Mutating a nanobody against a Hyalangium cytochrome c domain protein

The target was a cytochrome c domain-containing protein from Hyalangium, possibly a single domain of it. The site combined short helical stretches with neighbouring loops, and the binder was a 118-residue nanobody.

Target sequence: MSPWLKSLLGAFAGASLLLSACGGGEDTQTKCPTSGTSLSYQNFGQSFMSVYCTRCHNSALSGSERHGAPGDLNFNTMEGIHAEAKEIDKQSGASATVTNESMPPDGEKPSVEDRRKLSEWLACGAP

Starting nanobody: QVKLEESGGGLVQAGGSLRLSCAASGSVDNIYLMGWFRQAPGKEREFVADIILLGSIKYYADSVKGRFTIYRDNYKNTVYLQMNSLKPEDTAVYYCNARNLNLPLVYWGQGTQVTVSS

Every structure and binding verdict here was computed, and none was measured. Numbering runs sequentially along each chain and follows no antibody scheme.

In the starting model, the binder's L33, D50 and Y59 gathered around target R55, while its Y32 and R99 hydrogen-bonded to the loop containing target T54. Framework residues F37 and F47 rested against target E65 and H67. Each design was made from the best one so far, the incumbent, and compared with it.

1. The D50→L variant was a step back, predicted to bind the target worse. In CDR2, D50 had packed against target R55 and formed a salt bridge with it. Leucine cannot pair with a positive charge, which probably explains the loss, although the variant could not be placed reliably on the target.

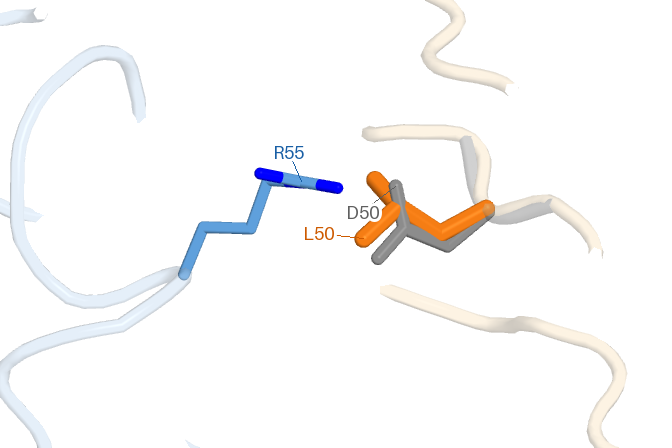
D50→L near target R55, overlaid on the earlier pose, with the old side chain gray, the new one orange and target residues blue. Only one of the repeated predictions is pictured each time, with dashes for its possible hydrogen bonds; the text counts only contacts that most of the models share.

2. Put simply, Y59→R made the binder stick far less tightly in the prediction. This CDR2 tyrosine had lain against target R55 and G107. No dependable pose emerged for the arginine, but removing an aromatic ring and setting a positive charge beside target R55 could both have hurt.

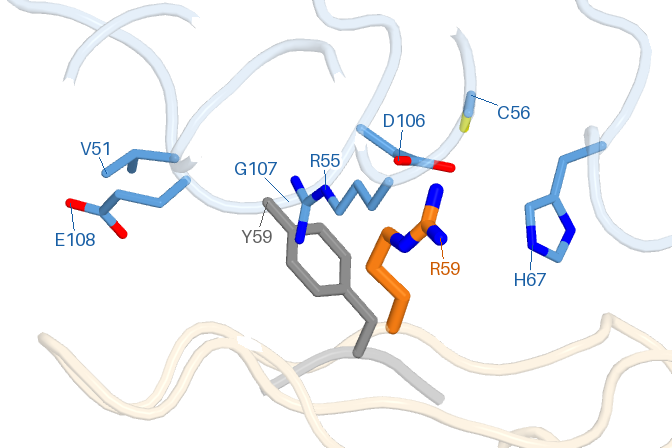
Y59→R with target R55, D106, G107 and E108 among the residues drawn.

3. For Y59→H, predicted binding was about as strong as the incumbent's. Histidine still packed on target R55 and added a hydrogen bond to it, while the G107 contact and the bond from binder Y32 to target N58 disappeared. A smaller, polar ring seemed an adequate substitute, but the starting design stayed.

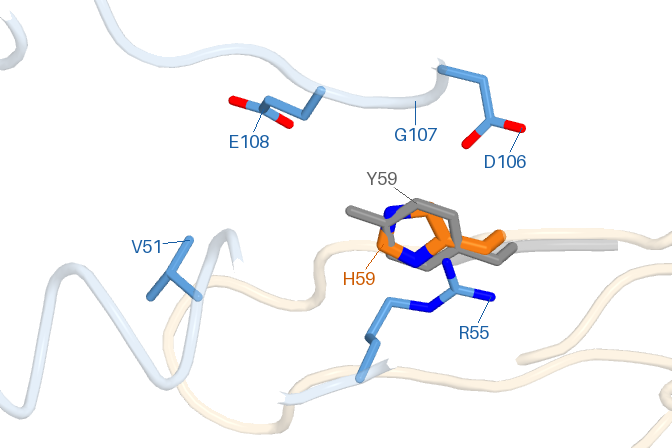
Y59→H beside target V51, R55, D106, G107 and E108.

4. The variant with L105→D and V106→L was rejected, with far worse predicted binding. In CDR3, L105 had grazed target A60 and V106 had packed against it. A charge next to that small nonpolar residue may have been costly, but without a trustworthy pose or separate mutations the blame could not be assigned.

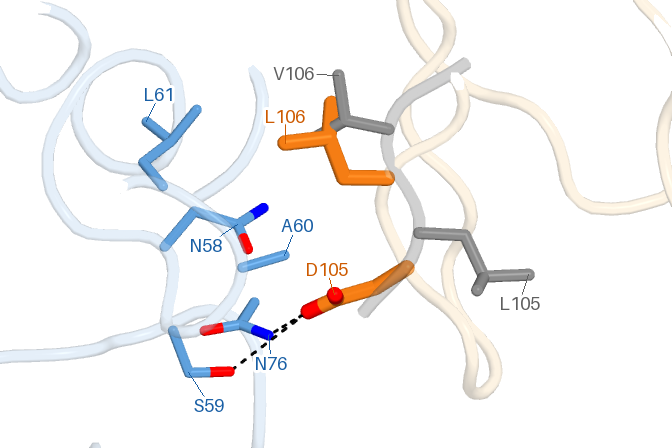
L105→D and V106→L near target N58, S59, A60, L61 and N76.

5. Together, K58→T and L105→D were predicted to loosen the binder's hold. K58, in CDR2, had made no lasting target contact, and L105 only a faint one with A60. The pose was again uncertain. Aspartate at 105 was common to this design and the previous one, making it a suspect, though it was never tried alone.

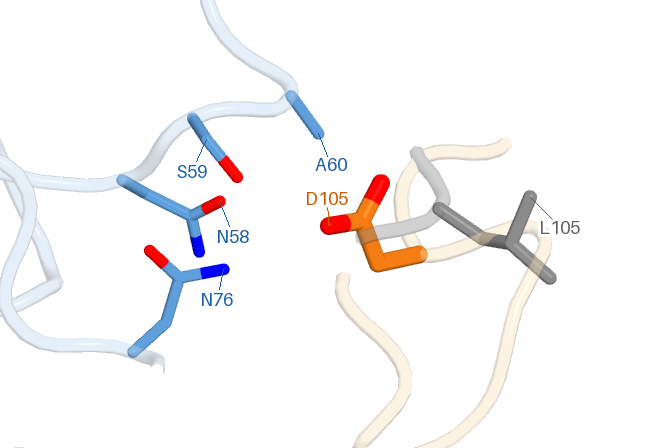
L105→D overlaid on the earlier pose, near target N58, S59, A60 and N76.

6. With R99→L, computed binding was far stronger than the incumbent's. The CDR3 arginine had hydrogen-bonded to the backbone of target T54 and R55 and packed on L61. Leucine only brushed those residues and N58. Elsewhere, binder L105 settled onto target A60, and binder N102 lost its bond to Q46.

These contacts do not explain so large a gain. Perhaps burying a bulky positive side chain near target R55 had cost more than its hydrogen bonds repaid. R99→L was carried forward.

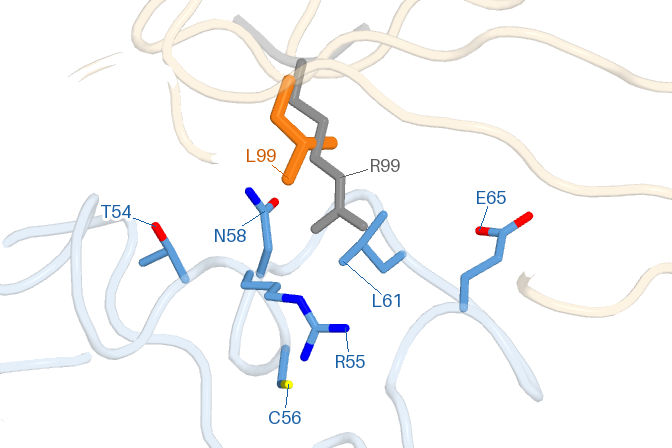
R99→L among target T54, R55, C56, N58, L61 and E65.

7. The Y59→S variant was discarded, being predicted to bind far worse. In the new incumbent, Y59 covered target R55, D106 and G107, whereas serine scarcely reached R55. Binder Y32 also lost its bond to the T54 backbone, and binder D50 its packing on R55. Serine was probably too small to support this patch.

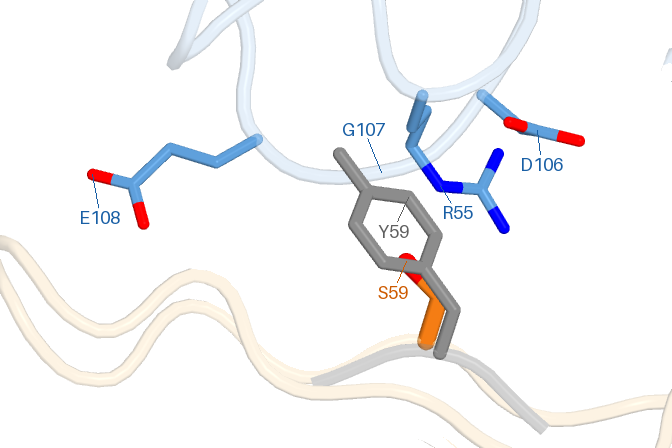
Y59→S facing target R55, D106, G107 and E108.

8. In short, Y59→Q was expected to make the binder stick much less tightly. Glutamine packed on target R55 and hydrogen-bonded to it, and binder R45 gained a salt bridge with target E65. However, the D106 and G107 contacts vanished, and Y32 and D50 suffered the same losses as with serine. Histidine had made similar bonds to R55 without penalty, albeit in an earlier incumbent, which suggests that the flat ring was what mattered.

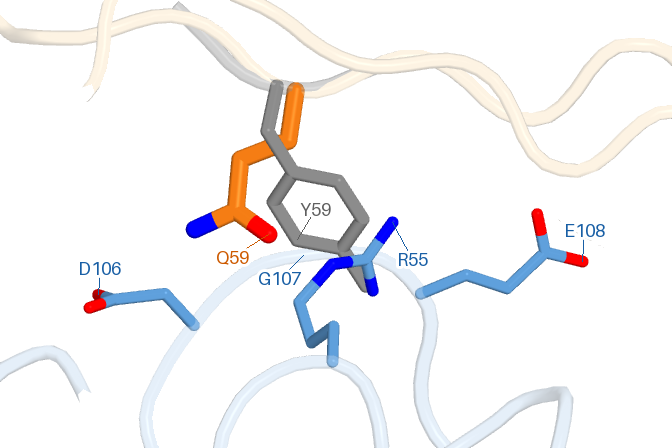
Y59→Q next to target R55, D106, G107 and E108.

9. For G55→R, the model indicated stronger binding than the incumbent's. The CDR2 glycine had made no stable contact, but the new binder R55 packed on target V51 and formed a salt bridge with E108. Arginine suits such a spot, having a long hydrocarbon stem and a charged tip. Binder Y32, I52 and L99 also gained packing on target T54, R55 and L61, respectively. G55→R joined R99→L in the incumbent.

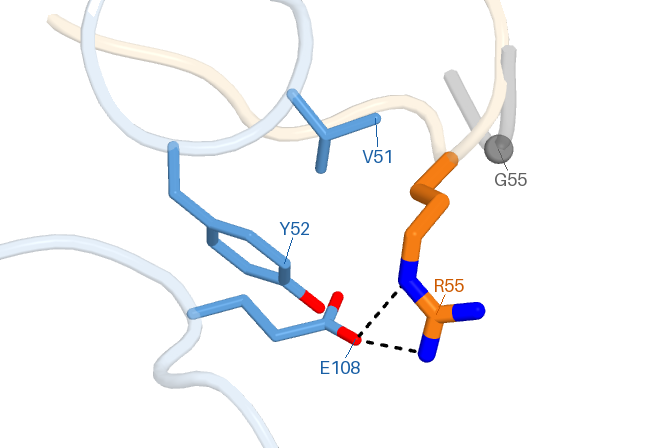
G55→R with target V51, Y52 and E108.

10. The variant with Y32→R and L33→S was dropped, its predicted binding far worse. In CDR1, Y32 had packed on target S50 and T54 and hydrogen-bonded to T54 and N58, while L33 had packed on target R55. No convincing pose remained. Either mutation could have been responsible, since each removed a side chain from the heart of the interface.

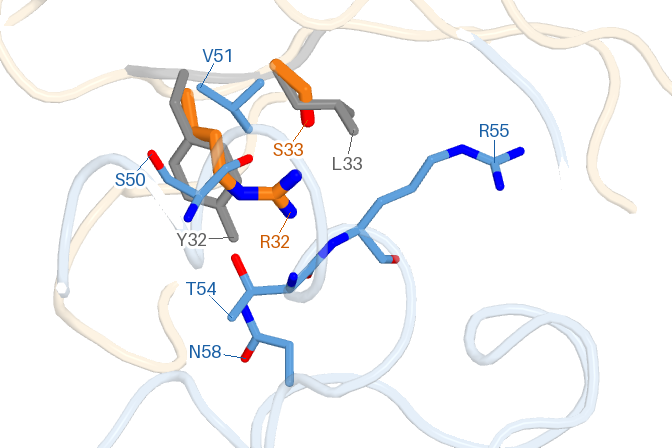
Y32→R and L33→S overlaid on the earlier pose, near target S50, V51, T54, R55 and N58.

11. Combining R55→H with Y59→Q made the binder stick far less tightly in the prediction. Histidine at binder position 55 hardly met target V51 and lacked the salt bridge to E108. Glutamine again bonded to target R55 but left D106 and G107, and binder Y32 and D50 lost contacts. Y59→Q had already done badly alone, so the histidine's share was unclear.

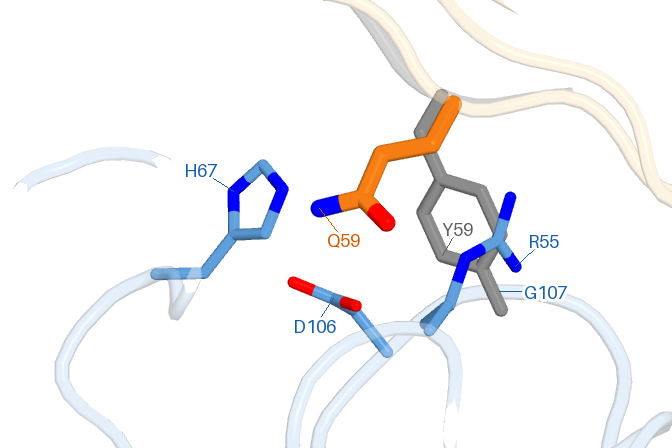
Y59→Q near target R55, H67, D106 and G107.

12. With L54→I, computed binding roughly matched the incumbent's. This CDR2 leucine had only skimmed target S47 and V51, and isoleucine skimmed V51 alone. Binder Y32 and I52 lost packing on target T54 and R55 without evident cost. A conservative swap at the rim apparently mattered little, and L54 stayed.

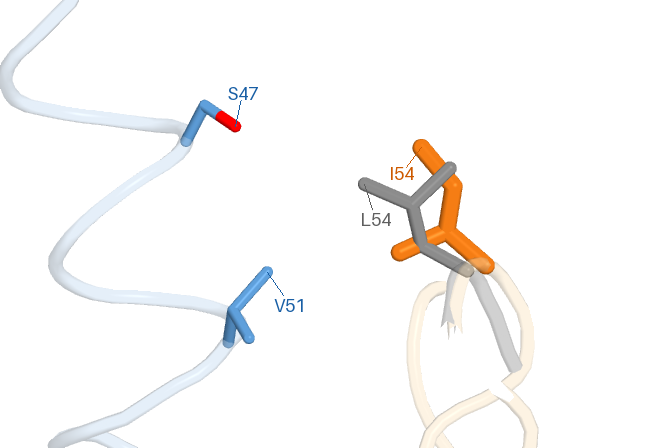
L54→I beside target S47 and V51.

13. The variant with D50→F and R55→A was set aside, predicted to bind far worse. It removed the salt bridges from binder D50 to target R55 and from binder R55 to target E108, and no reliable pose was found. The result agreed with designs 1 and 9 on the value of these charges, without separating their effects.

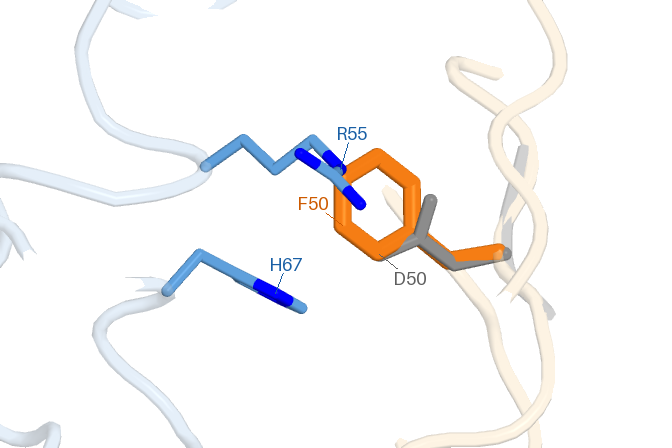
D50→F overlaid on the earlier pose, near target R55 and H67.

14. Put simply, L101→P was predicted to weaken the binder's grip greatly. The CDR3 leucine had packed on target Q46, whereas proline lay against S50. Binder R55 and N102 gained hydrogen bonds to target Y52 and Q46, and W108 reached E65, but I52 and L105 lost their packing on target R55 and A60. Proline restricts the backbone and may have distorted CDR3 in a way the new bonds could not offset.

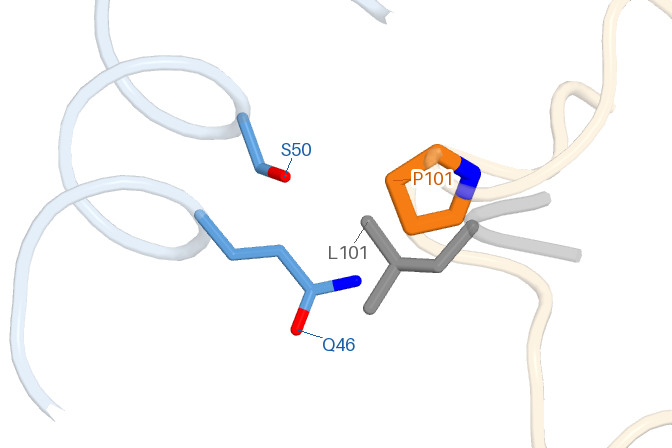
L101→P with target Q46 and S50.

15. For L105→N with V106→L, predicted binding was stronger than the incumbent's. Both original residues had packed on target A60. Asparagine instead hydrogen-bonded to target N76, the longer leucine spanned A60 and L61, and framework W108 packed on target E65.

V106→L had also appeared in design 4, alongside aspartate, so a neutral amide may suit position 105 better than a charge. The incumbent had changed in between, however, and neither mutation was isolated. Both were carried forward.

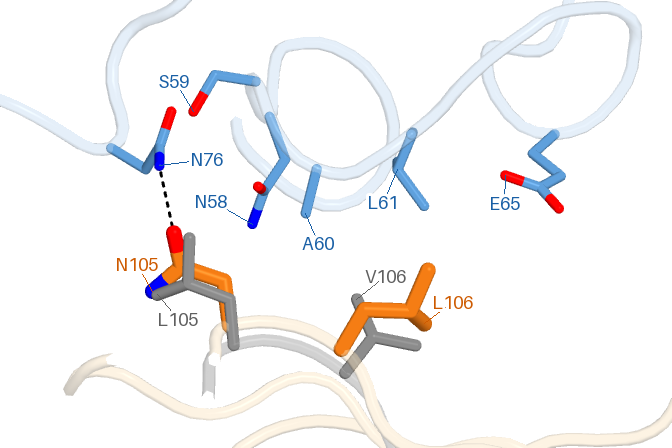
L105→N and V106→L among target N58, S59, A60, L61, E65 and N76.

16. The Y32→H variant was not kept, as it was predicted to bind worse. Tyrosine's contacts with target S50, T54 and N58 were lost, and histidine made no consistent ones. The backbone of binder N100 and L101 bonded to target N58 and T54 instead, and L101 shifted from Q46 to S50. Binder N105 released target N76, and binder R55 left V51. CDR3 seemed to compensate only partly for the shorter side chain.

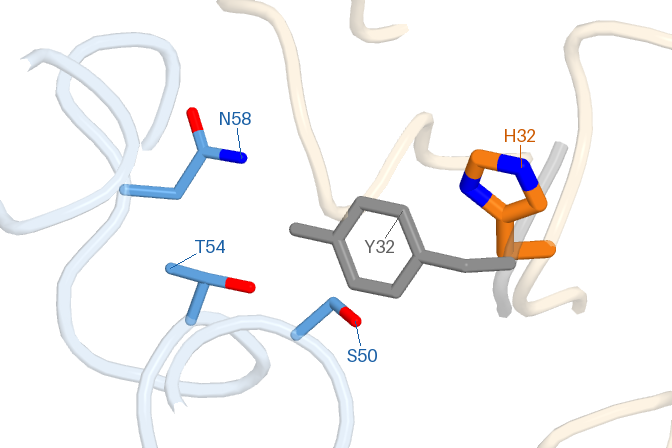
Y32→H near target S50, T54 and N58.

17. In short, Y32→S was expected to make the binder stick less tightly. Serine also held no lasting contact, CDR3 shifted in the same way, and the bond from binder N105 to target N76 again broke. Neither a smaller ring nor a hydroxyl alone replaced tyrosine, suggesting that its reach and polar tip were needed together.

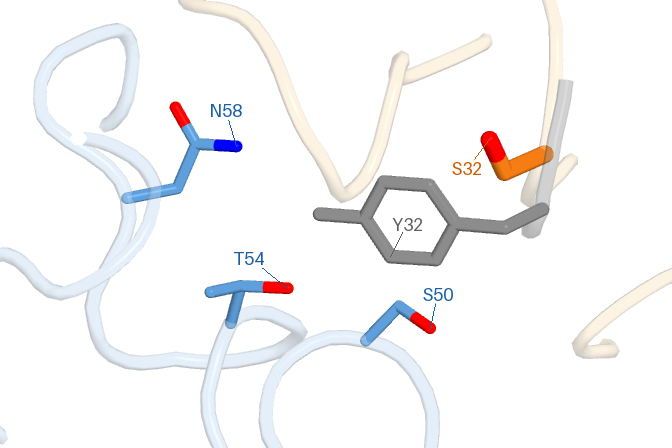
Y32→S near target S50, T54 and N58.

The overall best was design 15, carrying G55→R, R99→L, L105→N and V106→L. It was predicted to bind far better than the starting nanobody, with a confidently modelled interface.

Final nanobody: QVKLEESGGGLVQAGGSLRLSCAASGSVDNIYLMGWFRQAPGKEREFVADIILLRSIKYYADSVKGRFTIYRDNYKNTVYLQMNSLKPEDTAVYYCNALNLNLPNLYWGQGTQVTVSS

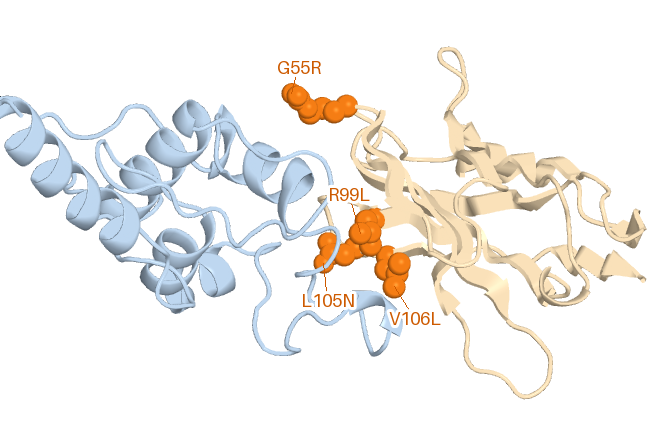
The whole final complex, with the target pale blue, the binder pale orange and side chains that differ from the start as orange spheres.

The predictions favor a binder that surrounds target R55 with an aspartate at position 50 and an aromatic ring at 59, where tyrosine served and histidine was tolerated. They favor tyrosine at 32 against target S50, T54 and N58, and arginine at 55 to cross target V51 and reach E108. In CDR3, they favor leucine over arginine at 99, leucine at 101 against target Q46, and the pairing of N105 and L106 against target N76, A60 and L61. Binder L33, F37, F47, I52, I57 and W108 supplied further packing, though none was tested alone.

The predictions argue against nonpolar replacements for the salt-bridging residues, shorter side chains at 32, nonaromatic ones at 59, proline at 101 and probably aspartate at 105. On this target, they favor well-fitted packing and matched charges over hydrogen bonds gained at the expense of that fit.